# Designing a minibinder for an mCpol domain-containing protein

How can a binder cover exposed hydrophobic side chains while accommodating the charged groups beside them? That is the problem posed by this site on an mCpol domain-containing protein from Microbacteriaceae, where leucines and an isoleucine lie among acidic and basic residues. The binder is a helical design of 86 residues. All structures and binding outcomes here come from computation, not measurement.

Target sequence: MNRVNSTGSFLYFDGDDVGAGIELMLLEGDLAGAADLSVRISEAVSLLASSLELEMAAEVVFAAGDEVLARTSLPIIAEDIERLREQFRTRSGLTISCGVAESAGEATRHLHLAKLRGKNRTEVVTIG

Starting binder sequence: SIEEDLVEAAKEMDDEELVRKHQAAFYRALQIIRDEDSDDSEEERAEKLERLASYRQDIKEILEERGQLEDFMEAMEAFIKRLAAQ

Each variant changes the binder and is compared with the parent sequence, meaning the best design up to that point.

## M13->E

What happens when a loop methionine becomes glutamate?

Prediction: The variant binds far worse. The binder's M13 rests against target R83, and with E13 no reliable pose emerges. Although glutamate could pair with arginine, the nonpolar contact may matter more. The parent sequence stays.

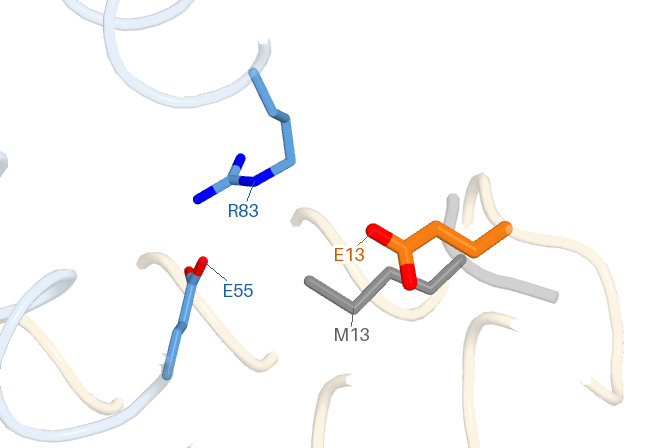
M13->E laid onto the parent's pose near target E55 and R83, with the old side chain gray, the new one orange and target residues blue. Each close-up shows one of several predicted models, with close polar atoms joined by dashes; the text goes by what most predictions agree on, which may be fewer bonds.

## K21->R

Can arginine stand in for lysine in helix 2?

Prediction: It comes out far behind. The binder's K21 lies against target E55 and forms a salt bridge with target D80, whereas the variant cannot be placed with confidence. The charge is the same, so arginine's broader tip may fit poorly. K21 remains.

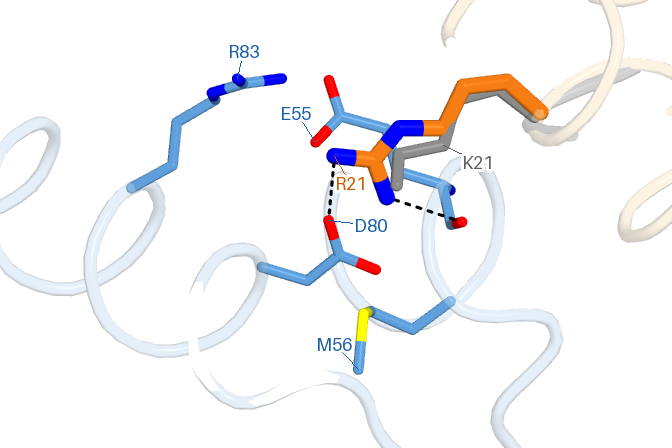
K21->R beside target E55, M56, D80 and R83.

## I2->F + M13->I + L52->M

How do three hydrophobic swaps fare together?

Prediction: Binding is greatly reduced. In the parent sequence, I2 meets target S46 and L47, M13 meets target R83, and L52 meets target L54. The variant has no dependable pose, and no single swap can be blamed. None is kept.

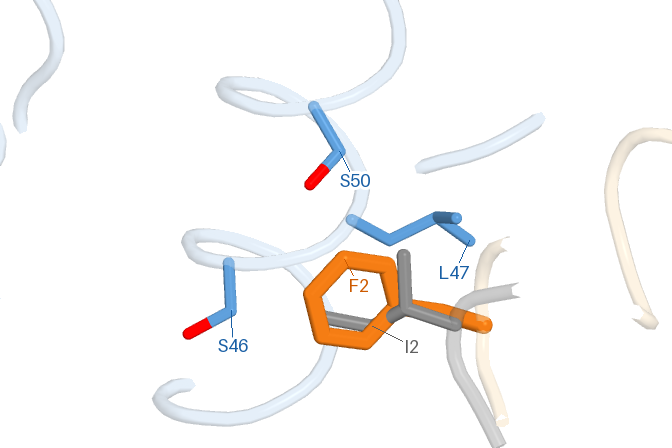
I2->F beside target S46, L47 and S50.

## R51->K

What does lysine do at this helix 3 position?

Prediction: Binding is essentially unchanged. The binder's R51 forms a salt bridge with target E53, while K51 only grazes target L54. That bridge appears dispensable, but the parent sequence stays.

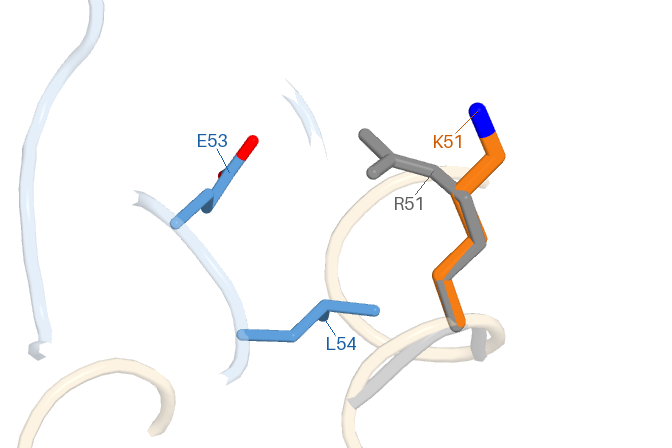
R51->K beside target E53 and L54.

## R20->K

How does the same swap fare in helix 2?

Prediction: The modelled interface deteriorates sharply. The binder's R20 lies on target I77 and pairs with target D80, but K20 holds no lasting contact. Binder A24 also loses target M56, and binder R28 loses its bridge to target E53. Arginine's reach and flat tip probably suit this spot, and it is retained.

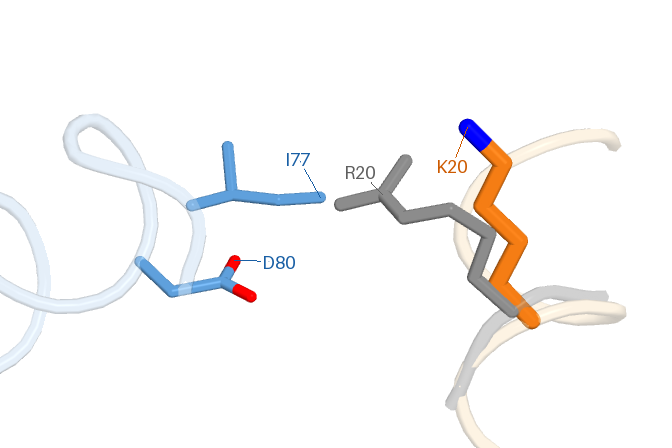
R20->K beside target I77 and D80.

## L6->I

Does moving a side-chain branch in helix 1 matter?

Prediction: The variant binds better. The binder's L6 touches target S51 and L54, while I6 reaches target L47, S50 and L54. Binder Y55 gains target E55, though binder R28 loses its bridge to target E53. Isoleucine's shape seems to suit the patch spanning both target leucines. I6 joins the parent sequence.

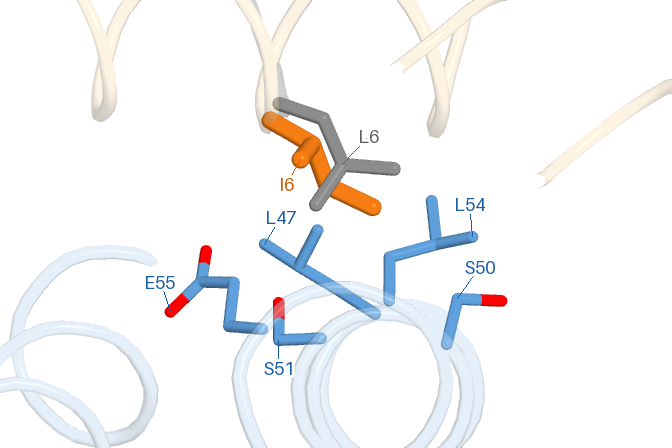
L6->I beside target L47, S50, S51, L54 and E55.

## R56->M

What follows when a helix 3 arginine becomes methionine?

Prediction: This variant ranks higher. Neither side chain at binder position 56 keeps a contact with the target, so the contacts do not explain the gain. The change is carried forward.

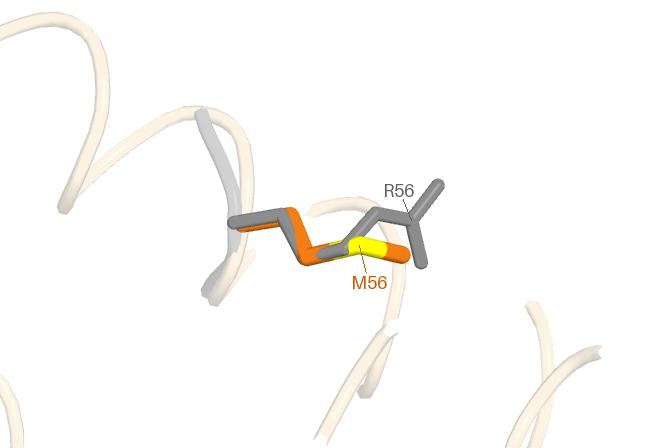
R56->M, with no target residue near enough to be drawn.

## R51->M

What if binder position 51 loses its charge?

Prediction: The ranking is about level. The binder's R51 now hydrogen-bonds to target S50 and bridges to target E53, whereas M51 leans on target L54. Binder A24 regains target M56, and binder R28 again meets and pairs with target E53. The gains may offset the losses, and R51 stays for this round.

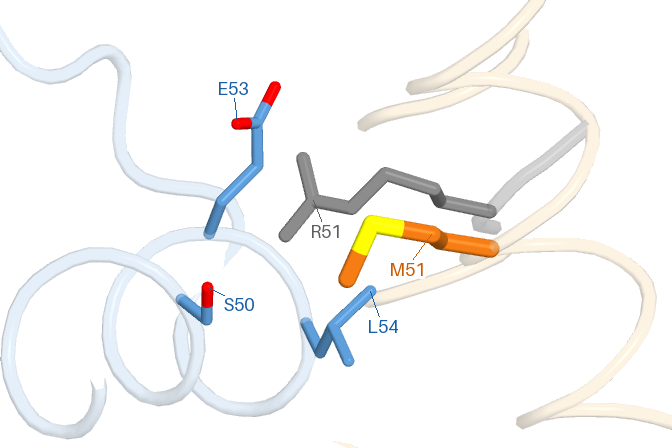
R51->M beside target S50, E53 and L54.

## A25->Q

How does a longer, polar side chain fare in helix 2?

Prediction: It ranks much lower. The binder's A25 just brushes target L54. Q25 presses against it and hydrogen-bonds to the backbone of target E53 and L54. However, binder D5, L52 and Y55 lose their packing with target L47, L54 and E55, respectively. Glutamine may wedge the surfaces apart, so new hydrogen bonds need not mean a better fit. A25 remains.

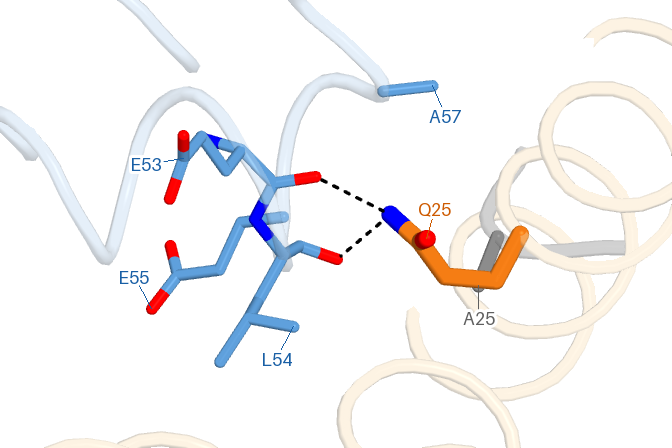
A25->Q beside target E53, L54, E55 and A57.

## E17->D + R20->M + A24->V

What comes of these three changes along helix 2?

Prediction: The variant binds far worse. Binder D17 avoids E17's closeness to the like-charged target D80. V24 settles against target M56, A57 and L74, where A24 only skims the surface. But M20 keeps target I77 without the bridge to D80, and binder Y55 loses target E55. The missing bridge is a plausible cause, as with R20->K, though it is not isolated. All three are dropped.

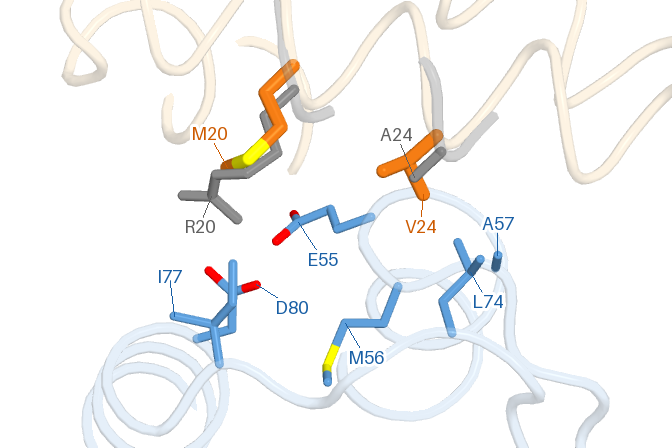
A24->V and R20->M beside target E55, M56, A57, L74, I77 and D80.

## I2->V

What does a smaller side chain do at the start of helix 1?

Prediction: Binding holds roughly steady. Like I2, the binder's V2 touches target S46 and L47, so either branched residue seems adequate. Binder R20 loses its bridge to target D80 here without evident cost, a caution against explaining position 20 by that bridge alone. I2 stays.

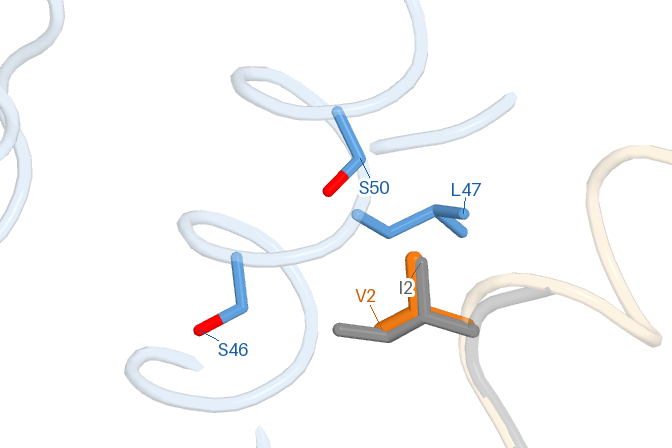
I2->V beside target S46, L47 and S50.

## L52->M

Can methionine replace leucine in helix 3?

Prediction: The variant comes out behind. Both side chains meet target L54, so the contacts offer no clear reason. Leucine's branched, less flexible shape may fit more snugly, and it is kept.

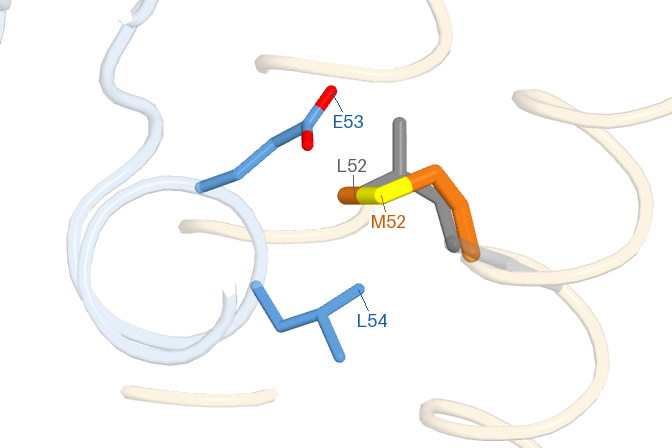
L52->M beside target E53 and L54.

## D5->A + Y27->R + R34->K

What results from these changes across helices 1 and 2?

Prediction: Binding is strongly reduced. Binder A5 still touches target L47 but lacks D5's salt bridge to target R91. R27 meets target L74 as Y27 does, but puts a charge beside a hydrophobic residue. Binder position 34 has no stable contact either way. Either of the first two could account for the loss, and the parent sequence stands.

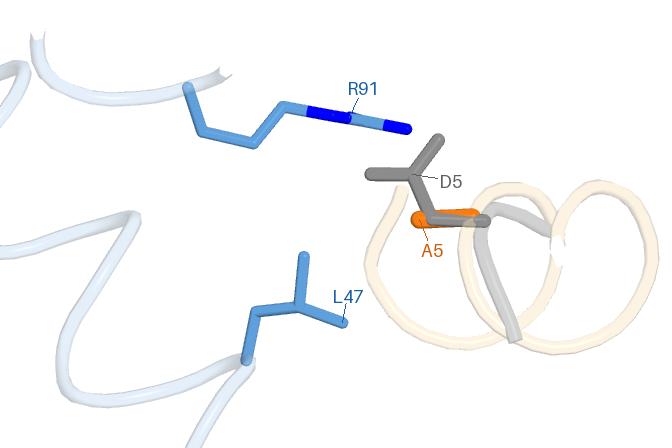
D5->A beside target L47 and R91.

## R51->K

How does this swap fare with I6 and M56 in the binder?

Prediction: Again there is no real difference. The binder's K51 gives up R51's bonds to target S50 and E53 and makes only glancing contact with target L54. Those polar links seem to add little. The change is not adopted.

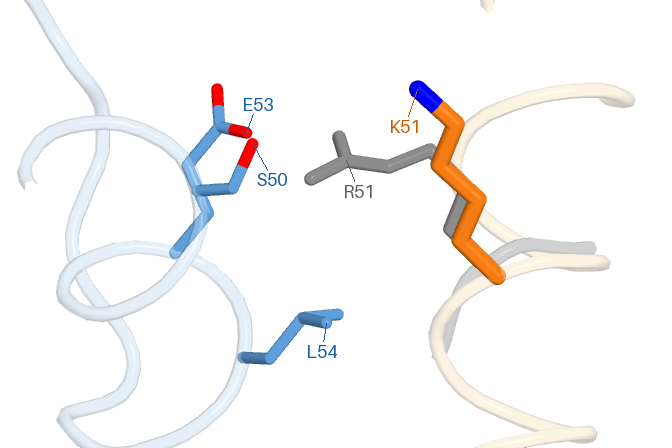
R51->K beside target S50, E53 and L54.

## E17->T + E50->A + R51->M

What happens when three charged residues become neutral?

Prediction: The modelled interface improves. Binder T17 makes no steady contact but removes an acid near target D80. Binder position 50 stays off the target, and M51 trades bonds to target S50 and E53 for contact with L54. Binder K21 gains a bridge to target E55, while binder A24 and R28 gain target M56 and E53, respectively.

Since R51->M alone is neutral, the benefit probably involves the other changes. Relief of repulsion is plausible, but is not tested separately. All three enter the parent sequence.

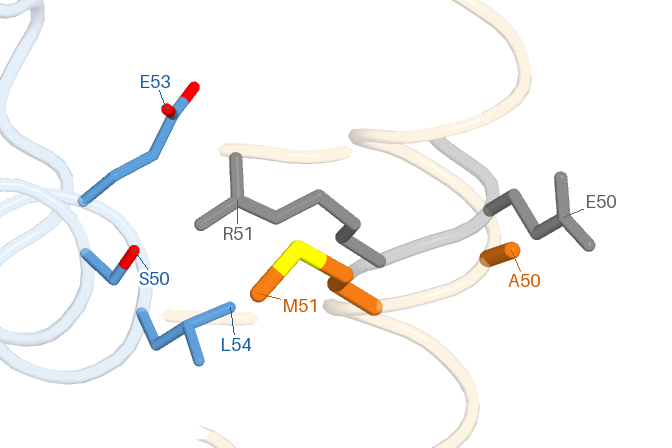
R51->M and E50->A beside target S50, E53 and L54.

## D5->N + I6->L + Y27->W

How do three conservative substitutions fare together?

Prediction: The variant ranks lower. Binder N5 keeps target L47 but turns the salt bridge with target R91 into a hydrogen bond. L6 shifts from target L47 and S50 to S51 and E55, keeping L54. W27 preserves Y27's hydrogen bond to target S73 and contact with L74. Binder I2 gains target S50, and binder E8 pairs with target R91. Undoing L6->I may contribute to the decline, but the effects cannot be separated. None is kept.

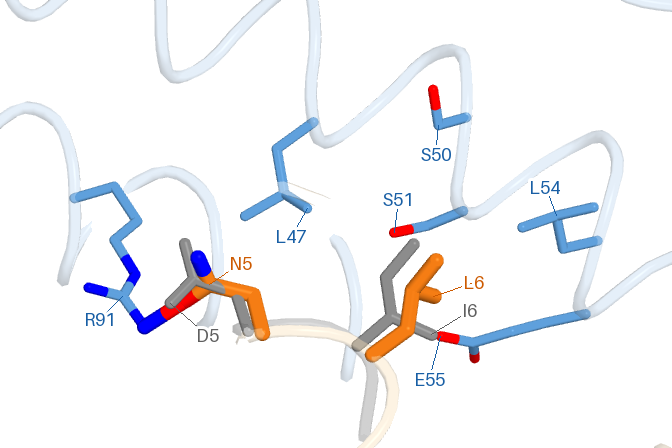
I6->L and D5->N beside target L47, S50, S51, L54, E55 and R91.

## What does this target want from a binder?

The best design carries L6->I + E17->T + E50->A + R51->M + R56->M. It is predicted to bind far better than the start, with a confidently modelled interface.

Final binder sequence: SIEEDIVEAAKEMDDETLVRKHQAAFYRALQIIRDEDSDDSEEERAEKLAMLASYMQDIKEILEERGQLEDFMEAMEAFIKRLAAQ

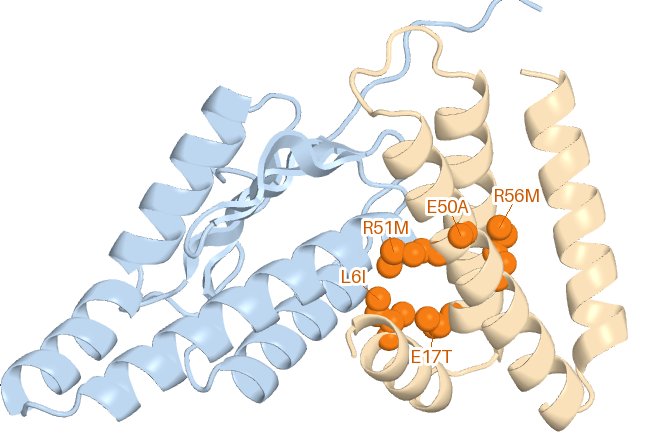
The final complex, with the target pale blue, the binder pale orange and side chains that differ from the start as orange spheres.

The predictions favor hydrophobic cover for target L47 and L54: isoleucine or valine at binder position 2, isoleucine at 6 and leucine at 52, joined by Y55. Binder position 51 tolerates arginine, lysine or methionine, and methionine at 56 helps for unexplained reasons.

Around that patch, they favor binder R20 and K21 facing target D80, and M13 against target R83. The best design also keeps D5 paired with target R91, Y27 at target S73 and L74, and R28 paired with target E53, although none is tested alone. A neutral residue at binder position 17 may help.

The predictions argue against glutamate at binder position 13, glutamine's bulk at 25, methionine at 52, and swapping lysine for arginine or the reverse at 20 and 21, where matching the charge is not enough.